The binder, a nanobody, covers a partly helical surface of an HMG box domain-containing protein from Rhizophagus, where hydrophobic side chains lie among polar residues and neighboring loops.

Target: MNININDINDDVDALNQEIANGPPLFPAPNIIPELITAQFTRRKCSRGKRRINGYGLFKLFIISQTSANSRVAINKVAGDLWNSATPDNKQEYINLCSQIN

Starting binder: QVQLVETGGGLVQPGGSLRLSCAASGFLFDYKFMGWARQVPGKGLEWVSYISMDGYTAYQDSVKGRFTISRDNAKSTVYLQMNSLKPEDTAVYYCATARIFYAGLEGFGSWGQGTQVTVSS

Modelled complex:
């Protein structure tokens, strides 16, 4: 248990509530705007730039859909949701990354 | 709480320039796509520009070559440099956060209060 467990729990609860009230995370969206492609495809051609993976894209979607201001809360919530997701649901984001890369 | 505060609007002659600023706070700015929209009298609300978290940009056709969006992540600030301004650019300009899987106006999430730009002789 962390020293500030109540603060972390409050941030996690707020983020989960915002996610529940927003568009569903699964199924993954099926539209990839050009700006997402520009952000990630060009980066894969640069030395030292990492490619985005399925979990990375999933986490970015959560960030883009919410007003979250805590990396700890985002990492906790996104990790728990991803780890509990079905293989098919994870594959949706992995497939999106294949289209972007 | 997300806060977006636009500044830099005003009255300018046709052909002139303005630079808008948008000070952002209350969210993970470095991980957000951002954009500008404008409310044009008689035409309603339309998107103007988007910028990705690493600075890749997109523009509506009517402003390409004249407007430049940029960001400074260290200052949590988005800019819109507007050159060669025309009377049809007269609008209230809004800064907004942008969602990554949407386009056009549906891609904007949280909005600022807006700043008036008037292009007139």
């Amino acid at each position: 248990m962390n020293i500030n467990i109540n603060d972390i729990n409050d941030d996690v609860d707020a983020l989960n509530q915002e996610i529940a009230n927003g568009p569903p995370l699964f199924p993954a969206p099926n539209i990839i705007p050009e700006l997402i492609t520009a952000q990630f495809t060009r980066r894969k051609c640069s030395r030292g730039k990492r490619r985005i993976n399925g979990y990375g894209l999933f986490k970015l979607f959560i960030i883009s859909q919410t007003s979250a201001n805590s990396r700890v809360a985002i990492n906790k919530v996104a990790g728990d949701l991803w780890n509990s997701a079905t293989p098919d649901n994870k594959q949706e984001y992995i497939n999106l990354c294949s289209q972007i890369n | 709480q997300v806060q977006l505060v636009e500044t830099g609007g005003g009255l300018v002659q046709p052909g002139g320039s303005l630079r808008l600023s948008c000070a952002a706070s209350g969210f993970l700015f470095d991980y957000k796509f951002m954009g500008w929209a404008r409310q044009v009298p008689g035409k309603g609300l339309e998107w103007v520009s988007y910028i990705s978290m690493d600075g890749y940009t997109a523009y509506q056709d009517s402003v390409k070559g004249r407007f430049t969006i940029s960001r400074d992540n260290a200052k949590s600030t988005v800019y819109l440099q507007m050159n060669s301004l025309k009377p049809e650019d007269t609008a209230v300009y809004y800064c907004a956060t942008a969602r990554i899987f949407y386009a056009g106006l549906e891609g904007f999430g949280s909005w600022g209060q807006g700043t008036q730009v008037t292009v007139s002789s």

Numbering is sequential along each chain and follows no antibody scheme. All structures and effects on binding are computed from predictions of the interface, not measured. Substitutions are always in the binder, and each trial is built on and compared with the best design so far, initially the starting binder.

Trial 1 makes A98N and F101Y in CDR3. A98 grazes target S64, while F101 lies against target P29, I36, L57, F61 and L96. The pair is predicted to diminish binding sharply, and no reliable complex emerges. A hydroxyl may be costly in such nonpolar surroundings, although the asparagine could also be responsible.

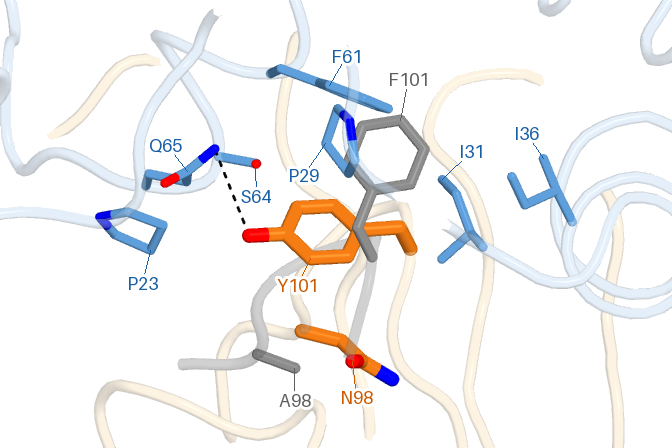
F101Y and A98N near target P29, I36, F61 and S64, with old side chains in gray, new ones in orange and target residues in blue. Only one of the repeated predictions is pictured each time, with dashes for its possible hydrogen bonds; only those that persist from model to model count as bonds in the text.

Trial 2 combines S52Q and Y56W in CDR2. S52 touches target L35 and hydrogen-bonds to Q39, and Y56 rests on target A38, Q39 and R42. The calculation strongly disfavors the variant and cannot place it with confidence. Both replacements are larger, so they may crowd the area around Q39.

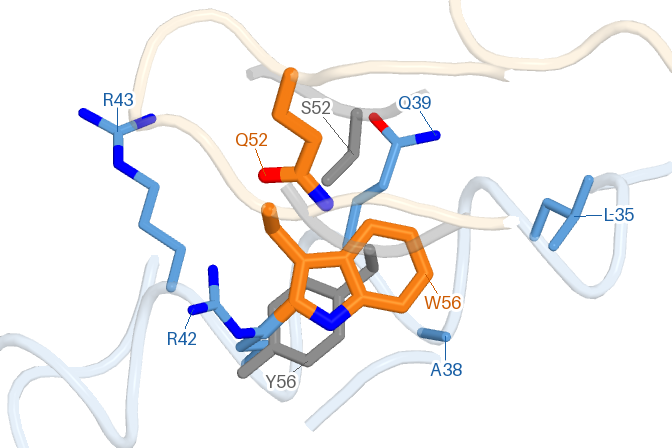
Y56W and S52Q with target L35, A38, Q39 and R42.

Trial 3 introduces L28D in CDR1 and R99H in CDR3. L28 contacts target N69 and R71 and forms a backbone hydrogen bond with A68; R99 leans on target Q65. The variant is predicted to bind much worse, and its pose is uncertain. Shortening either side chain could remove useful packing, and having target R71 near the aspartate evidently does not rescue the pair.

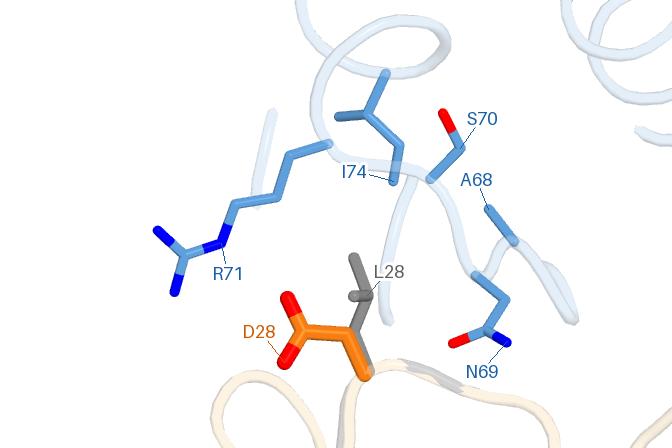
L28D, overlaid on the earlier design's pose, with target A68, N69 and R71.

Trial 4 pairs L28A, at the same contact with the target's A68–R71 stretch, with M53Q, where the CDR2 methionine touches target Q39 and F40. This is predicted to be very harmful. No dependable structure results, but both substitutions give up hydrophobic surface, a plausible cost.

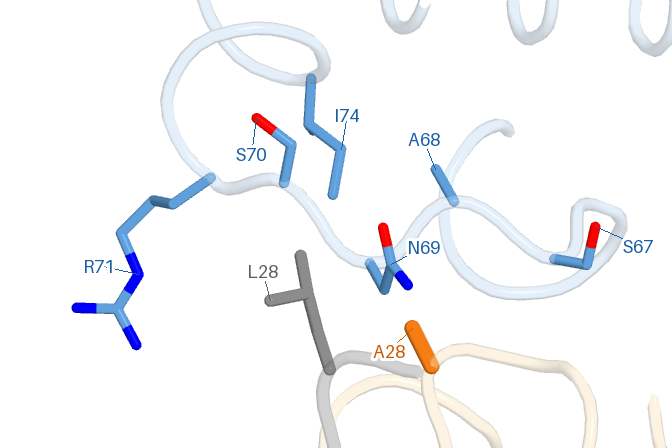
L28A with target A68, N69, S70 and R71.

Trial 5 tests D54E and I100W. In CDR2, D54 hydrogen-bonds to target Q39 and forms a salt bridge with R43; in CDR3, I100 sits among target I36, L60, F61 and S64. Predicted binding falls steeply, with no clear binding mode. Tryptophan may be too bulky, or the longer glutamate may misalign the polar contacts.

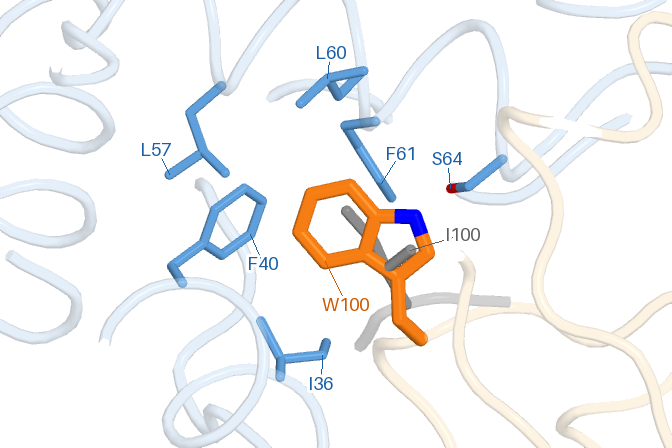
I100W with target I36, L60, F61 and S64.

Trial 6 makes T57L, at a CDR2 residue that only brushes target L35, and R99T, at the contact with target Q65. The pair is heavily disfavored by the calculation and yields no trustworthy pose. Threonine, like histidine before it, may lack the reach of arginine, but neither is tested alone.

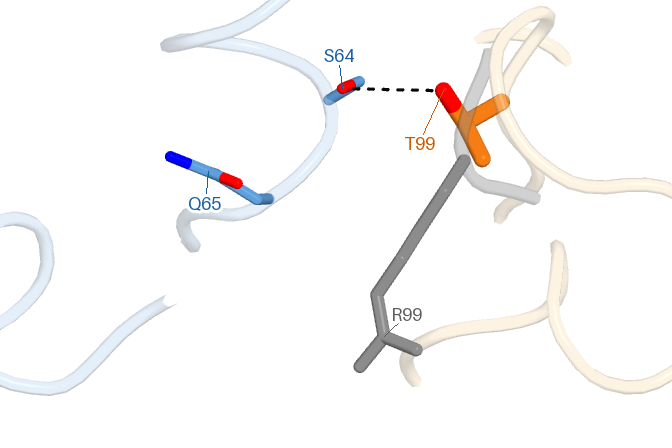
R99T with target S64 and Q65.

Trial 7 makes the single CDR2 substitution Y50Q, where tyrosine has only a glancing contact with target L35. It is predicted to boost binding and is carried forward. Glutamine is just as peripheral; elsewhere, binder M53 gains target L60 and binder K32 loses its packing against target I63. These shifts do not clearly explain the gain.

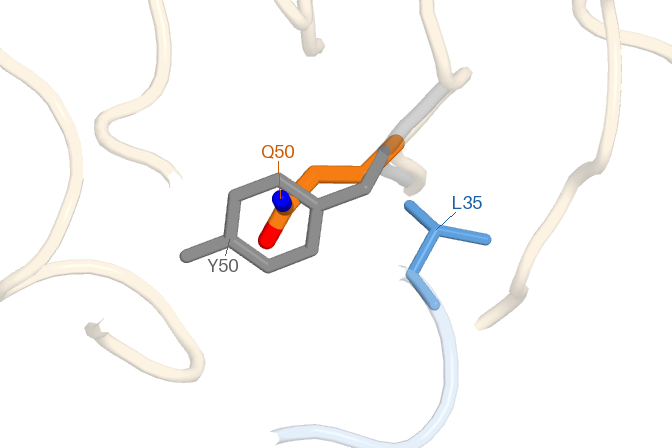
Y50Q beside target L35.

Trial 8 tries K32Y in CDR1. The lysine touches target S64 and hydrogen-bonds to the backbone of I63, S64 and T66. The variant is predicted to bind worse. Tyrosine packs against I63 and S64 and exchanges the S64 backbone bond for one to A68, which binder L28 now also packs against. Lysine's charge may suit the carbonyls at this helix end, though the contacts alone do not account for the loss.

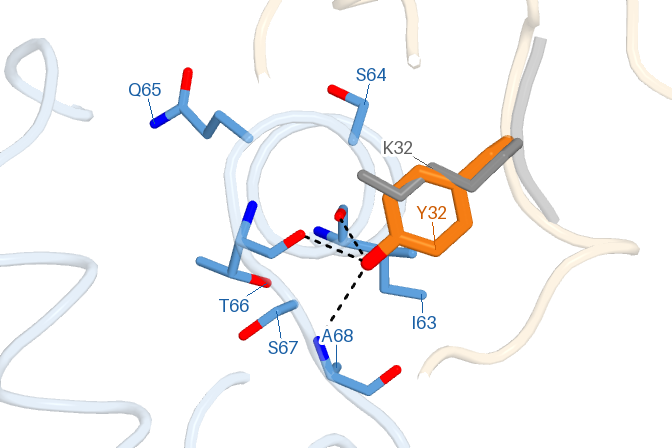
K32Y with target I63, S64, T66 and A68.

Trial 9 introduces G109R at a CDR3 position with no lasting target contact. It is predicted to be harmless but no real help, and is not kept. The arginine forms a salt bridge with target E18, packs against Q65 and T66, and bonds to the Q65 backbone. Binder I100 gains a hydrogen bond to target S64 while K32 loses one. The cost of ordering and desolvating a long side chain may offset the new contacts.

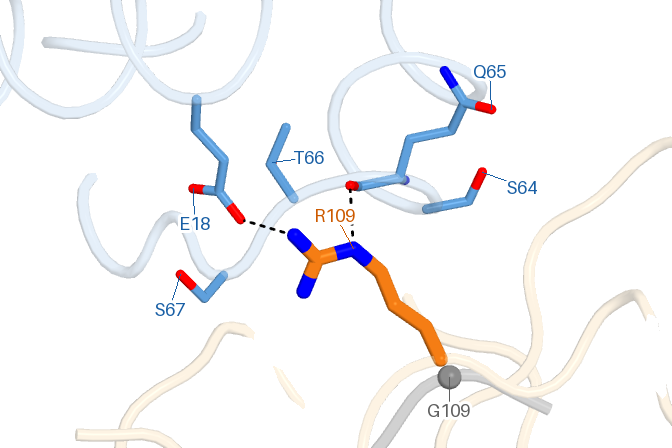
G109R with target E18, Q65 and T66.

Trial 10 combines Y31L and I100L. Y31, in CDR1, touches target I63 and hydrogen-bonds to R71; I100 at this stage contacts target I36, L60 and S64. The calculation favors the pair, and both are retained. L31 keeps only I63, whereas L100 adds target F61 and a bond from its backbone to S64. Binder D54 also gains a salt bridge with target K49, and F101 reaches the target's I100. Leucine's branching may fit the hydrophobic patch better, but the credit cannot be divided between the substitutions.

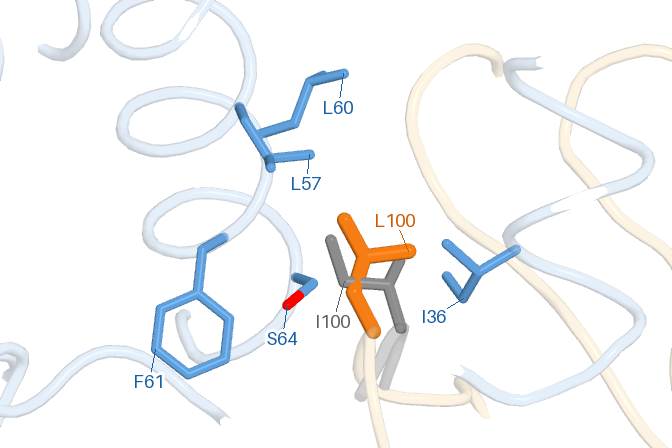
I100L with target I36, L60, F61 and S64.

Trial 11 makes A58T, at a CDR2 residue on the fringe of target L35, and L100F, at the contact with target I36, L60, F61 and S64. The variant is predicted to bind far worse. T58 makes no stable contact, F100 and binder F33 both lose target I36, and binder S52 loses its hydrogen bond to target Q39. The ring may push the neighboring loops out of position, consistent with the tryptophan trial, though T58 may contribute.

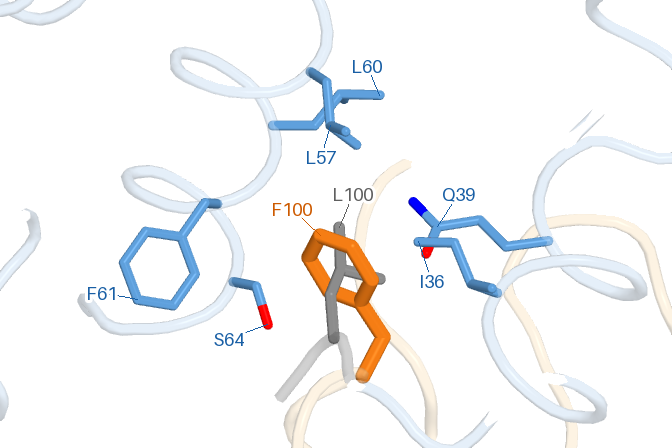
L100F with target I36, L60, F61 and S64.

Trial 12 pairs S52V with F101Q. S52 hydrogen-bonds to target Q39, and F101 occupies the hydrophobic site around target I36, L57, F61 and L96. Together they are predicted to diminish binding greatly. Valine keeps the packing but cannot make the hydrogen bond. Glutamine bonds to target S64 and Q65 while abandoning I36, L57, L96 and I100, probably a poor exchange for buried nonpolar surface.

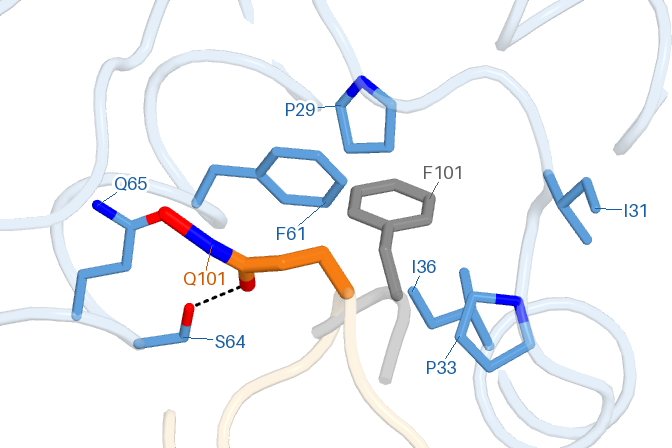
F101Q with target P29, I36, F61, S64 and Q65.

Trial 13 repeats K32Y, now alongside L31 and L100, with the lysine still bonded to the target backbone at I63, S64 and T66. It is predicted to be harmful here too. Tyrosine again trades the S64 bond for A68, and binder L28 engages A68 more closely, but binder D54 loses target K49. The added contacts apparently do not make up for what is lost.

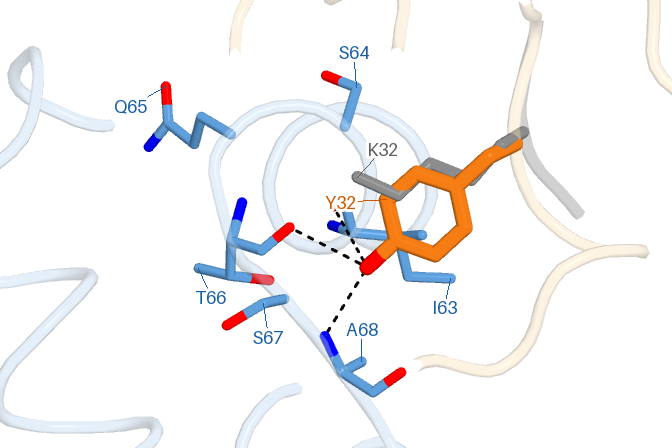
K32Y with target I63, S64, T66 and A68.

Trial 14 makes K32Y and G109R together, replacing the backbone-binding lysine and the glycine that lacks a stable contact. This variant is predicted to bind better and becomes the best design so far. Y32 bonds to the target backbone at I63, T66 and A68. R109 pairs with target E18 and hydrogen-bonds to S67 and the backbone of Q65 and T66, while binder L28 adds target A68 and S70.

Comparison with trial 13 shows that the arginine turns a predicted loss into a gain. The two residues may cooperate in holding the target loop, with arginine restoring a nearby positive charge. However, G109R is never tested alone on this background, so the need for tyrosine remains unproven.

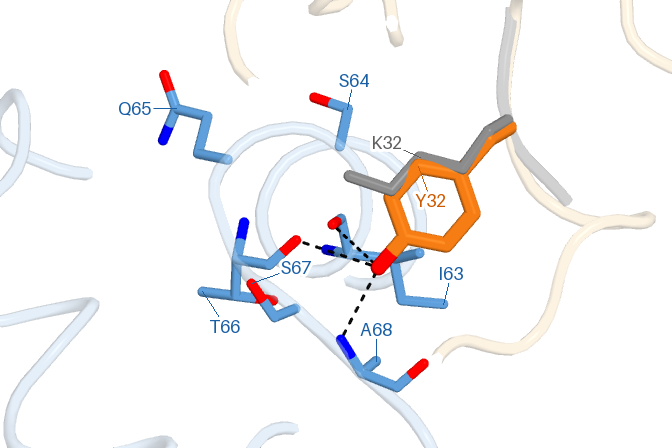
K32Y with target I63, S64, T66, S67 and A68.

Trial 15 tests Y56W and L100R. Y56 now rests on target A38, Q39 and K49, and L100 on target I36, L60 and S64. The calculation strongly disfavors the pair and finds no convincing pose. Burying a charge in the hydrophobic patch is a likely penalty, and tryptophan may add another.

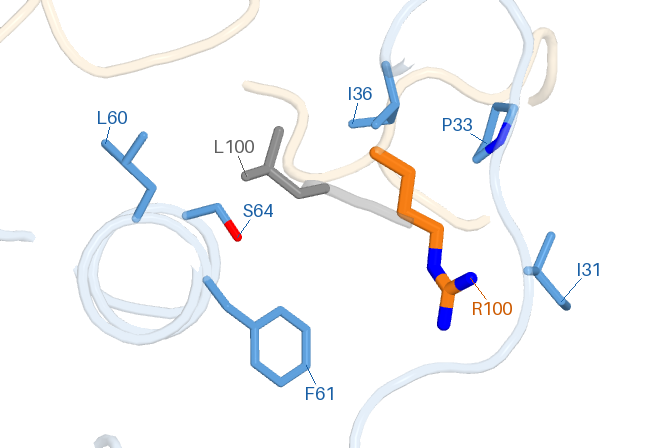
L100R, overlaid on the earlier design's pose, with target I36, L60, F61 and S64.

Trial 16 makes Y56L alone, replacing the ring that lies on target A38, Q39 and K49. It is predicted to be very harmful. Leucine retains only Q39; binder F33 loses target L35 and I36, and Y32 loses target S64, despite some new packing elsewhere. Tyrosine's particular shape seems to help seat the binder, which also fits the tryptophan variants.

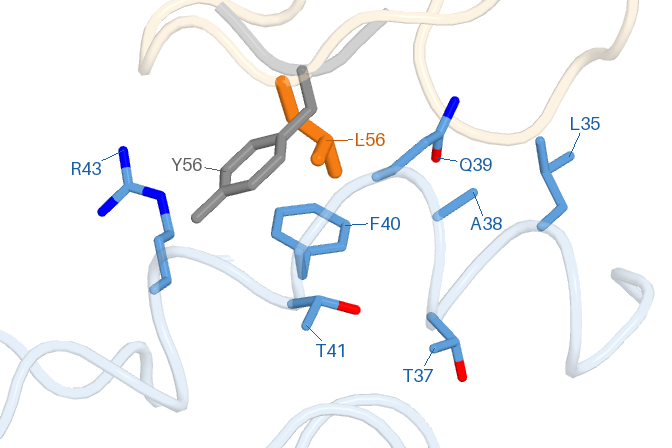
Y56L with target L35, A38 and Q39.

Trial 17 combines L31N, at the contact with target I63, and F101L, in the site lined by target P29, I36, L57, F61, L96 and I100. The variant is predicted to bind much worse and has no well-defined pose. Leucine may underfill the site, and asparagine is probably a poor partner for isoleucine.

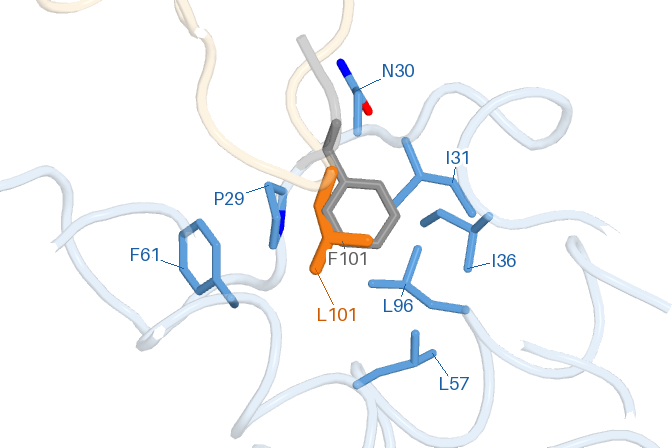
F101L with target P29, I36, L57, F61 and L96.

Trial 18 makes F27L in CDR1 and T57I in CDR2. F27 skims target A68 and N69, and T57 skims target L35. The pair is predicted to diminish binding severely. L27 stays marginal and I57 has no persistent contact, yet binder F33 loses target L35 and I36, and Y32 loses target S64. The effect is probably indirect, perhaps through loop shape.

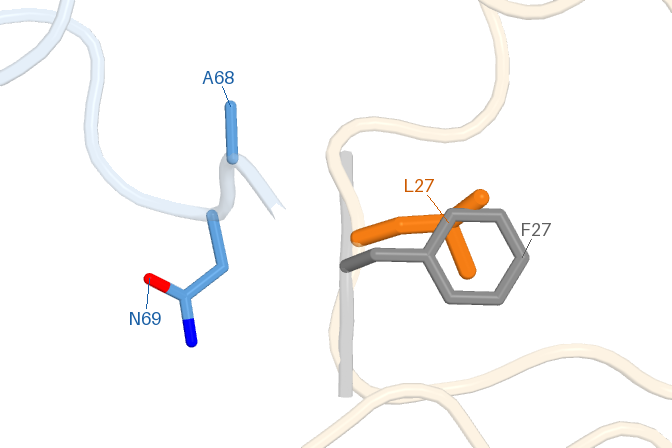
F27L with target A68 and N69.

Trial 19 introduces I51Y in CDR2, where isoleucine makes minimal contact with target L35. The substitution is strongly disfavored by the calculation. Tyrosine has no stable target partner, and although new contacts appear elsewhere, binder V2, Y32 and F33 lose their packing on target S67, S64 and L35, respectively. This position usually faces into the nanobody fold, so a large ring may distort the loop.

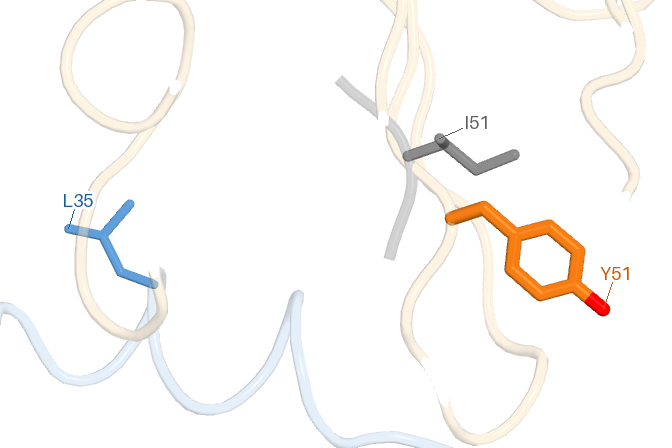
I51Y beside target L35.

The best design overall is that of trial 14, carrying Y31L, K32Y, Y50Q, I100L and G109R. It is predicted to bind far better than the starting binder, with a confidently modelled interface.

Final binder: QVQLVETGGGLVQPGGSLRLSCAASGFLFDLYFMGWARQVPGKGLEWVSQISMDGYTAYQDSVKGRFTISRDNAKSTVYLQMNSLKPEDTAVYYCATARLFYAGLEGFRSWGQGTQVTVSS

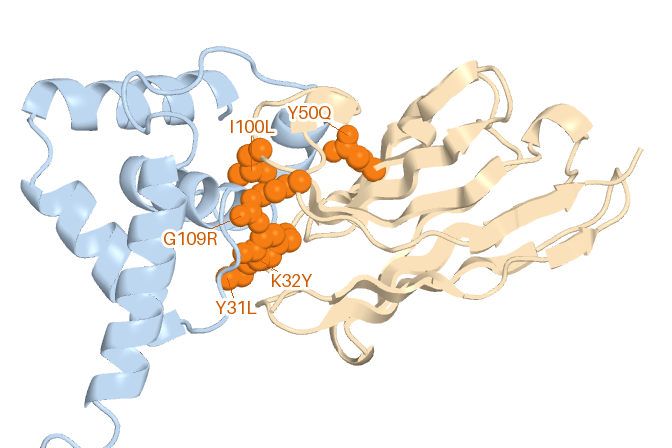
The final complex, with the target in pale blue, the binder in pale orange and side chains that differ from the start as orange spheres.

Against this target, the predictions favor a hydrophobic center supplied by CDR3: phenylalanine at binder position 101 for the site around target I36, L57, F61 and L96, and a medium aliphatic residue, such as leucine, at 100. Around target Q39, they favor keeping binder F33 and M53, the short hydrogen-bonding S52 and D54, and the Y56 ring. Along the target's I63–R71 stretch, they favor leucines at binder 28 and 31 and arginine at 99, with Y32 bonding to the backbone only when accompanied by R109, which reaches target E18.

The predictions disfavor variants with aromatic or charged residues at binder 100, polar or smaller residues at 101, or leucine or tryptophan at 56, though most of this evidence comes from paired substitutions. Positions with little target contact also need care: glutamine is favored at 50, but tyrosine at 51 and the paired changes at 27 and 57 carry large predicted costs.